User: Which surface of the target, a DUF1318 domain-containing protein from Dissulfuribacter thermophilus, does this antibody Fv cover?

Target: MFFVGMNYSAFAVDPIKEAKARMLKRIPAILELKQKGIVGENNRGFLELIRQDKRAKKLVDDENRDRRIIYAFISKQQGVSIDVVERLRAKQIRHKARPGEWLQDQTGRWYKKR

Starting Fv: VH: QVQLQESGPGLVAPSQSLSITCTVSGFSLSNSVVNWVRQPPGKGLEWLGMIEKIGSTTYNSALKSRLSISKDNSKSQVFLKMNSLHTDDTARYYCARSQDFYLAYWGQGTTVTVSS VL: DIVLTQSPASLSASVGETVTITCRASGNIDDDLAWYQQKQGKSPQLLVYYASSLADGVPSRFSGSGSGTQYSLKINSLQPDDFGSYYCQHFYEPPYTFGGGTKLEIK

This is the structural model for those sequences.
Amino acid sequence: MFFVGMNYSAFAVDPIKEAKARMLKRIPAILELKQKGIVGENNRGFLELIRQDKRAKKLVDDENRDRRIIYAFISKQQGVSIDVVERLRAKQIRHKARPGEWLQDQTGRWYKKR
Amino acid sequence: QVQLQESGPGLVAPSQSLSITCTVSGFSLSNSVVNWVRQPPGKGLEWLGMIEKIGSTTYNSALKSRLSISKDNSKSQVFLKMNSLHTDDTARYYCARSQDFYLAYWGQGTTVTVSS
Amino acid sequence: DIVLTQSPASLSASVGETVTITCRASGNIDDDLAWYQQKQGKSPQLLVYYASSLADGVPSRFSGSGSGTQYSLKINSLQPDDFGSYYCQHFYEPPYTFGGGTKLEIK
């Protein structure tokens, strides 16, 4: 079949590559919102609103959608539950966070990184 | 099951202060936004303010000089204080929990009458 | 502060009729609008959020619409349980003000 699959692989969507690209593009906006105290990192490896802000809500939802794609991929690749992936990522995020950023500890309390 | 319950003084004299406690259950107060709303008898709803996850507060512009909202996460309680009461502060006072900004869960309210 | 103006302030209608209540904002609120129902002696209940999304358990005869500064709540085929007061509220920026309310009474 001449038309079957000819150029499809050349234009194939890679959900992981696309998610990573969107996440990379969002980094400056996320850092700004973190410095303003509008968003923080929860204990499951996702962004959460610290203060109610409509525009930040959209950015948070978009970023978390992409993070879930990445966590699902890692979970499948490594044969561990997505819950384990999320908790490990949250630990990495807490370690790398800048002073003044909002984080959530294992008990669910929010605190500011020193 | 999400629940909110207001408890207040019932009757308060003018010029005094009002204190109302909202006791919550079925959700984590430390990870929630709680609002205060009042309704004078026979009248509409008036948003008073909110307290966010980290304890930051936002108030109704017209009332903010007289309002204070605070909470105690360990007791699952949110507090409303209003100073310098007037008779037109007579109302039913509600606490309500936000769900993505919108007031999805309400307490039954408590009536406060300001009268000499 | 954004002011919400509801119309009408009161409305009489019969069971089976269709009614529309409006909420006009003094400035653009980008669909950040909720509708609440309050029956006599009860707490408000969320009906509609984000201008047009039905809250869980709300009958499909309720619908919200609008954009920018003009919003509406439509109630098709009124039931006895629908009589009461209706309020809009915005969440665009604090203070999160309410409309003045619309009392829906049985004719």

Advisor: It covers a strand and loop from Glu48 to Asp53, the helical Lys54 and Lys57, and strand residues Trp102 and Trp110. Antibody residues carry VH or VL and are numbered sequentially along each chain. All structures and binding effects here come from computation, not experiment.

User: What's the verdict on VH p.Phe101Asn with VL p.Asp32Thr?

Advisor: Unfavorable: predicted binding is far weaker than for the starting baseline. VH Phe101 in CDR-H3 rests against target Leu49, Gln52, Asp53, Lys54 and Lys57, while VL Asp32 in CDR-L1 pairs with Lys54. The variant has no reliable pose, plausibly because small, polar asparagine cannot replace the ring.

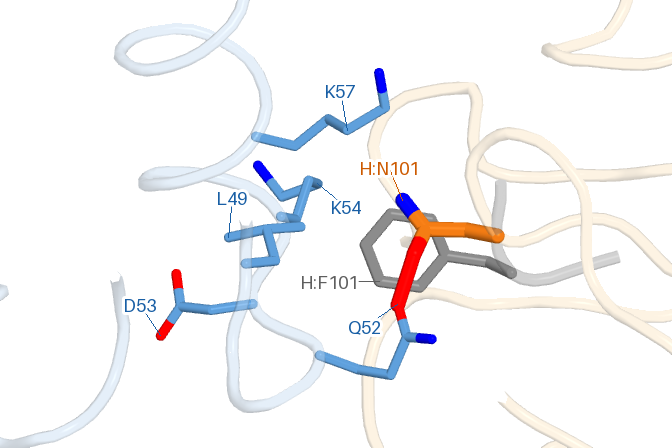
VH p.Phe101Asn beside target Leu49, Gln52, Asp53, Lys54 and Lys57, with old side chains gray, new ones orange and target residues blue. Dashes in these pictures mark polar contacts in a single prediction; the discussion ignores those that don't recur across predictions.

User: Should VH p.Glu52Trp with VH p.Ser56Leu be avoided?

Advisor: Yes, predicted binding drops sharply. In CDR-H2, VH Glu52 lies against target Arg51 and hydrogen-bonds to the Gln52 backbone, and VH Ser56 hydrogen-bonds to Arg51. Bulky hydrophobic replacements probably suit this polar loop poorly, and no dependable pose emerges.

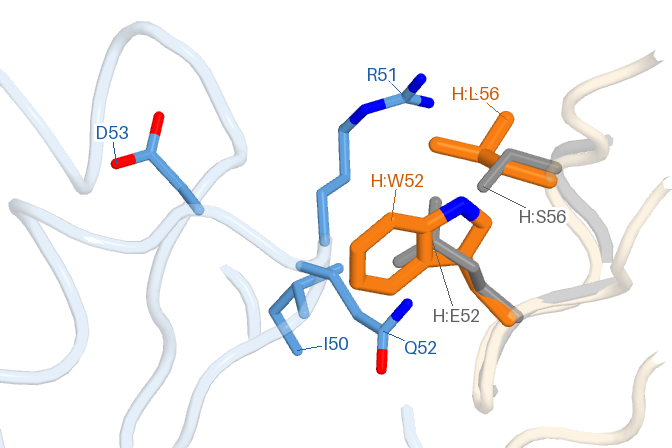
VH p.Glu52Trp and p.Ser56Leu, overlaid on the baseline pose, near target Ile50, Arg51, Gln52 and Asp53.

User: Does VL p.Asp30Ser with VL p.Asp32Ser improve on the baseline?

Advisor: Yes, predicted binding improves, and this variant becomes the baseline. Both aspartates give up salt bridges to target Lys54. VL Ser32 still packs against it, while VL Ser30 makes no stable contact. Burying charges costs solvation, so those bridges may be worth less than they appear.

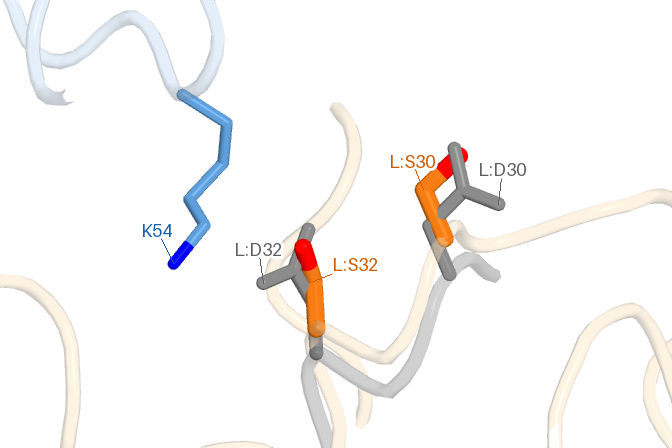
VL p.Asp30Ser and p.Asp32Ser beside target Lys54.

User: Does VH p.Ile54Met with VH p.Ala104Thr bind more tightly or more loosely?

Advisor: More loosely, by prediction. VH Met54 keeps the isoleucine's contacts with target Ile50 and Trp102 and adds Trp110, while VH position 104 has no steady contact either way. VH Glu52 gains a salt bridge to target Arg51 and VH Ser56 packs against it, but VL Tyr96 loses its hydrogen bond to target Gln52. These mixed changes leave the cause unclear.

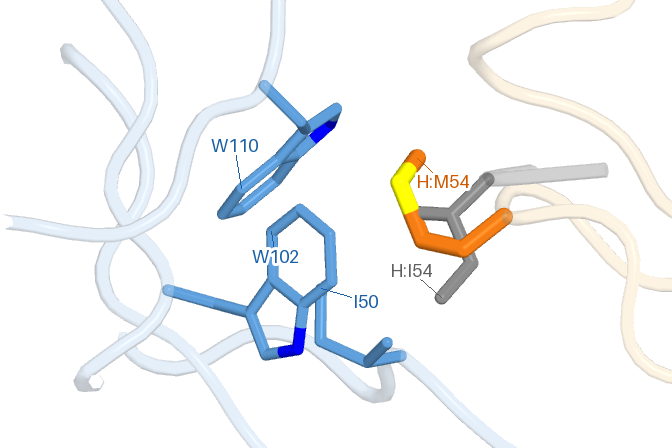
VH p.Ile54Met with target Ile50, Trp102 and Trp110.

User: Is it true that VH p.Asn31Ser with VH p.Tyr102Trp leaves binding unaffected?

Advisor: No, binding is expected to drop. In CDR-H1, VH Asn31 hydrogen-bonds to target Trp110, which the shorter serine does not reach. VH Tyr102 only grazes target Lys54, and tryptophan makes no lasting contact. A new backbone hydrogen bond from VH Asp100 to target Gln52 apparently cannot compensate.

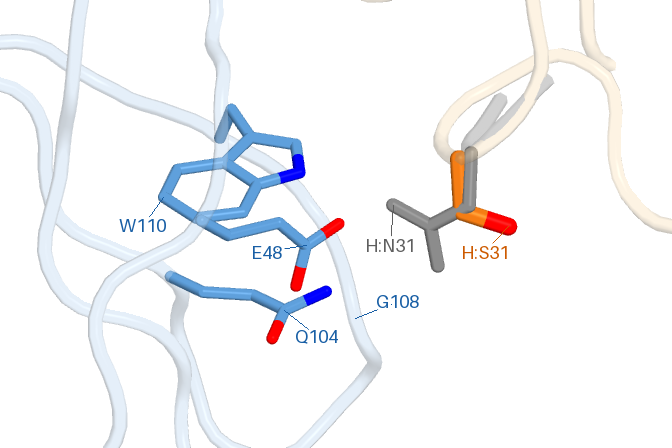
VH p.Asn31Ser near target Glu48, Gln104, Gly108 and Trp110.

User: What's the verdict on VH p.Asn31Ser with VL p.Ser32Asp?

Advisor: Unfavorable: much weaker predicted binding. The variant removes the asparagine that bonds to target Trp110 and restores a charge where VL Ser32 touches target Lys54. Its placement is uncertain, and neither substitution can be singled out.

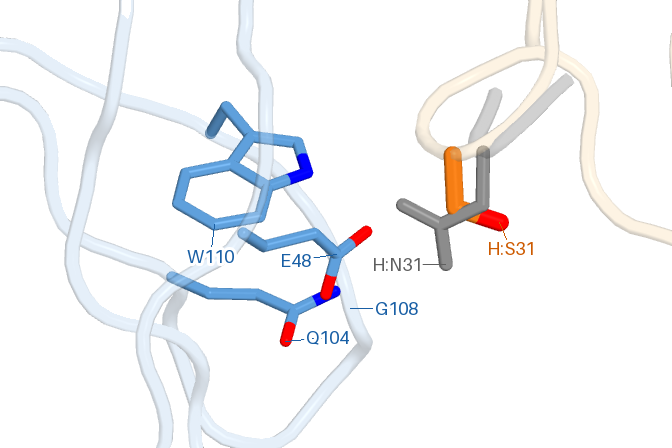
VH p.Asn31Ser with target Glu48, Gln104, Gly108 and Trp110.

User: Should the combination of VH p.Ile54Gln, p.Ser56Thr and p.Tyr102Ile be avoided?

Advisor: Yes, modelled binding falls steeply, with no trustworthy pose. Polar glutamine may be a poor partner for target Ile50 and Trp102, where VH Ile54 packs. However, the VH residues bonding to target Arg51 and brushing Lys54 change too.

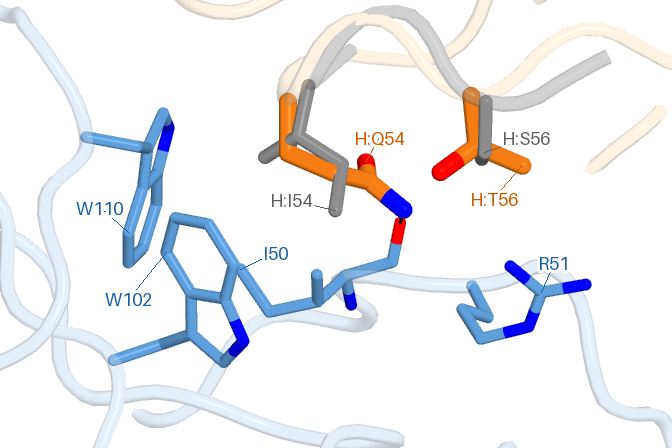
VH p.Ile54Gln and p.Ser56Thr near target Ile50, Arg51, Trp102 and Trp110.

User: Does VH p.Ser56Thr with VH p.Asp100Gly improve binding?

Advisor: No, predicted binding declines greatly, and the pose is unresolved. Threonine retains a hydroxyl near target Arg51, whereas glycine removes the side chain with which VH Asp100 packs and forms a salt bridge at target Lys57. Glycine may also loosen CDR-H3, making it the likelier cause.

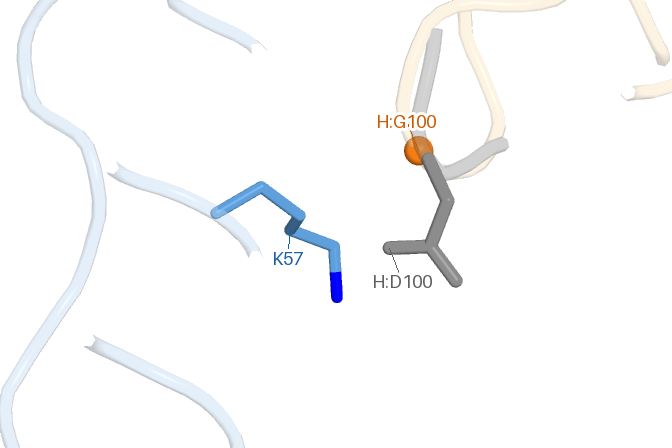
VH p.Asp100Gly beside target Lys57.

User: Does VH p.Lys53Asp with VH p.Ile54Val bind more tightly or more loosely?

Advisor: Far more loosely, in the prediction, with no settled pose. VH Lys53 forms a salt bridge with target Glu48 and hydrogen-bonds to the Leu49 backbone, so aspartate probably turns attraction into repulsion. Valine is a milder change, trimming the side chain against target Ile50 and Trp102.

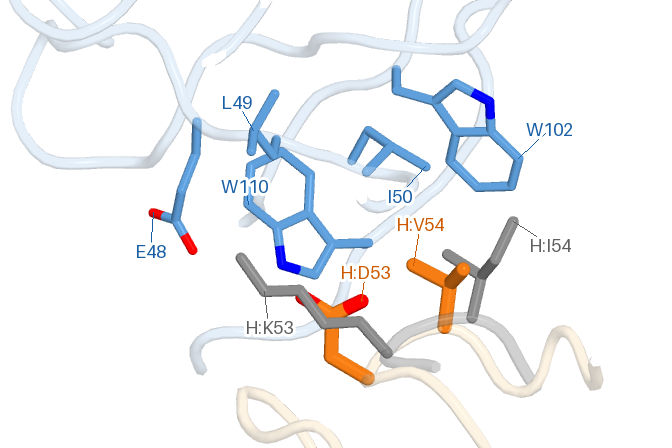
VH p.Lys53Asp and p.Ile54Val, overlaid on the baseline pose, near target Glu48, Leu49, Ile50, Trp102 and Trp110.

User: Would VL p.Ser32Phe with VL p.Tyr92Ser leave binding unaffected?

Advisor: No, predicted binding rises, making this the new baseline. VL Phe32 packs against target Lys57 as well as Lys54. In CDR-L3, VL Tyr92 only skims Lys54, whereas serine packs against it and forms a hydrogen bond. Lysine's hydrocarbon stem suits a ring and its tip suits a hydroxyl, so both may contribute.

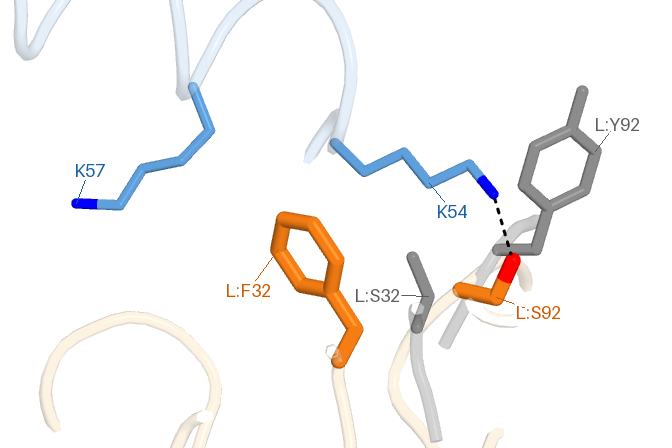
VL p.Ser32Phe and p.Tyr92Ser with target Lys54 and Lys57.

User: What's the verdict on VH p.Glu52Gln with VH p.Lys53Trp?

Advisor: Unfavorable: far weaker computed binding, without a credible pose. Glutamine removes the negative charge beside target Arg51. Tryptophan cannot reproduce the lysine's bonding to target Glu48 and Leu49, and may be too bulky there.

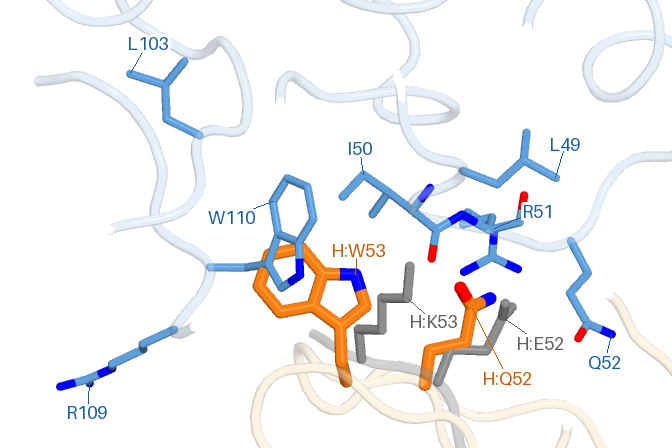
VH p.Glu52Gln and p.Lys53Trp, overlaid on the baseline pose, near target Leu49 to Gln52, Leu103, Arg109 and Trp110.

User: Should VH p.Phe101Met with VL p.Tyr96His be avoided?

Advisor: Yes, predicted binding drops heavily. VH Met101 keeps the contacts with target Gln52 and Lys57 but loses Leu49 and Asp53. VL His96 hardly reaches target Gln52, to which the tyrosine hydrogen-bonds. Both replacements seem to fill this central site less well.

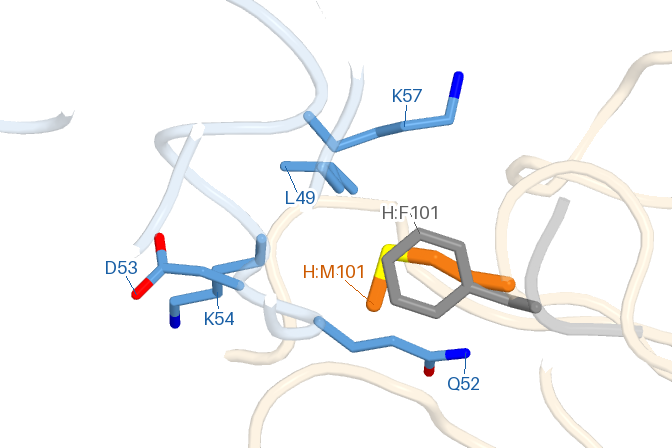
VH p.Phe101Met with target Leu49, Gln52, Asp53, Lys54 and Lys57.

User: Does VL p.Ser30Asp with VL p.Phe32Asp improve binding?

Advisor: No, predicted binding is much worse. VL Asp32 forms a salt bridge with target Lys54 but loses the ring's contact with Lys57, and VL Asp30 lacks even the serine's light touch on Lys54. Hydrogen bonds from VL Ser92 to target Lys54 and VL Tyr96 to target Gln52 also vanish, probably outweighing the bridge.

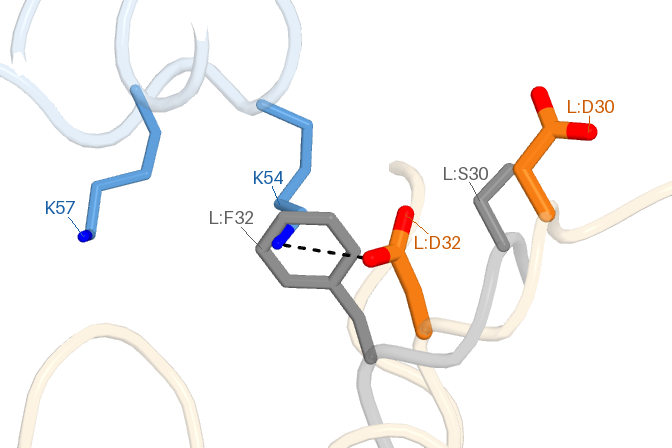
VL p.Ser30Asp and p.Phe32Asp near target Lys54 and Lys57.

User: Do VH p.Lys53Leu, p.Ile54Val and p.Ser56Thr together bind more tightly or more loosely?

Advisor: More tightly, as modelled, so they enter the baseline. VH Leu53 trades the lysine's polar bonds for packing on target Glu48 and Trp110. VH Val54 touches target Ile50, Trp102 and now Trp110, and VH Thr56 packs on target Arg51, which the serine by now only brushes. VH Glu52 gains a salt bridge to Arg51, and the VH Ser30 backbone replaces VH Asn31 in bonding to Trp110.

Better hydrophobic packing may explain the gain. Valine and threonine also appear in much weaker variants, which suggests that their accompanying substitutions matter.

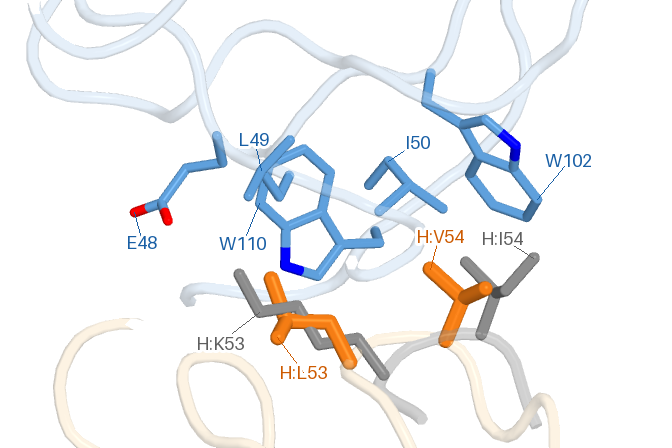
VH p.Lys53Leu and p.Ile54Val with target Glu48, Leu49, Ile50, Trp102 and Trp110.

User: On this baseline, would VL p.Ser30Asp with VL p.Phe32Asp leave binding unaffected?

Advisor: No, predicted binding drops. VL Asp32 again pairs with target Lys54, VL Asp30 adds a backbone hydrogen bond to it, and VH Asn31 regains its bond to target Trp110. Yet the ring is gone, and the VL Ser92 and Tyr96 hydrogen bonds disappear again, suggesting that the aspartates disturb their neighbors.

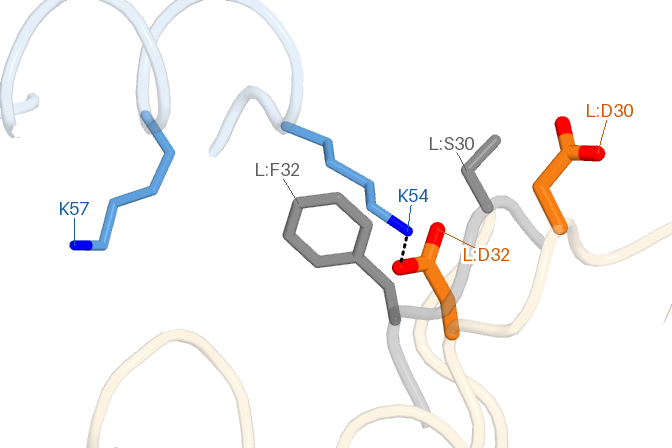
VL p.Ser30Asp and p.Phe32Asp beside target Lys54 and Lys57.

User: Which design is best overall, and what does this target want?

Advisor: The best carries VH p.Lys53Leu, p.Ile54Val and p.Ser56Thr with VL p.Asp30Ser, p.Asp32Phe and p.Tyr92Ser. It has a confidently modelled interface and far stronger predicted binding than the start.

Final Fv: VH: QVQLQESGPGLVAPSQSLSITCTVSGFSLSNSVVNWVRQPPGKGLEWLGMIELVGTTTYNSALKSRLSISKDNSKSQVFLKMNSLHTDDTARYYCARSQDFYLAYWGQGTTVTVSS VL: DIVLTQSPASLSASVGETVTITCRASGNISDFLAWYQQKQGKSPQLLVYYASSLADGVPSRFSGSGSGTQYSLKINSLQPDDFGSYYCQHFSEPPYTFGGGTKLEIK

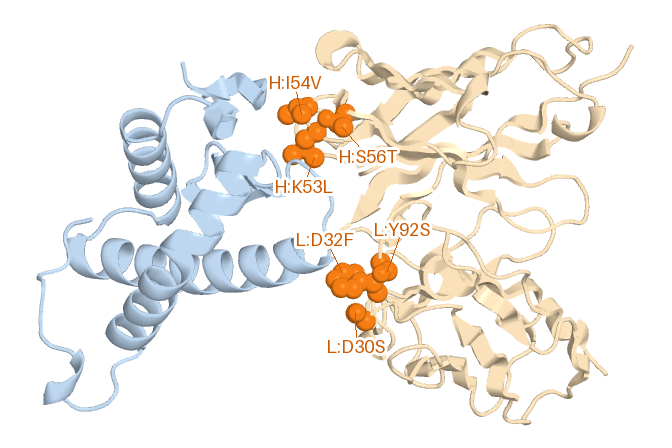
The whole final complex, with the target pale blue, the binder pale orange and side chains that differ from the start as orange spheres.

The predictions favor an aromatic VH Phe101 spanning target Leu49 to Lys57, with VL Tyr96 bonding to target Gln52. They favor acidic VH Glu52 and Asp100 facing target Arg51 and Lys57, and a small VH Thr56 beside Arg51. Compact hydrophobic side chains at VH 53 and 54 suit the patch around target Ile50, Trp102 and Trp110, while VH Asn31 ends up bonding to target Gln104. Around target Lys54, neutral partners do best: VL Phe32 for packing and VL Ser92 for a hydrogen bond.

Because substitutions come in groups, individual preferences remain inferences. The predictions argue against paired aspartates at VL 30 and 32, an acid facing target Glu48, tryptophan at VH 52 or 53, and removing the VH Phe101 ring or the VH Asp100 charge.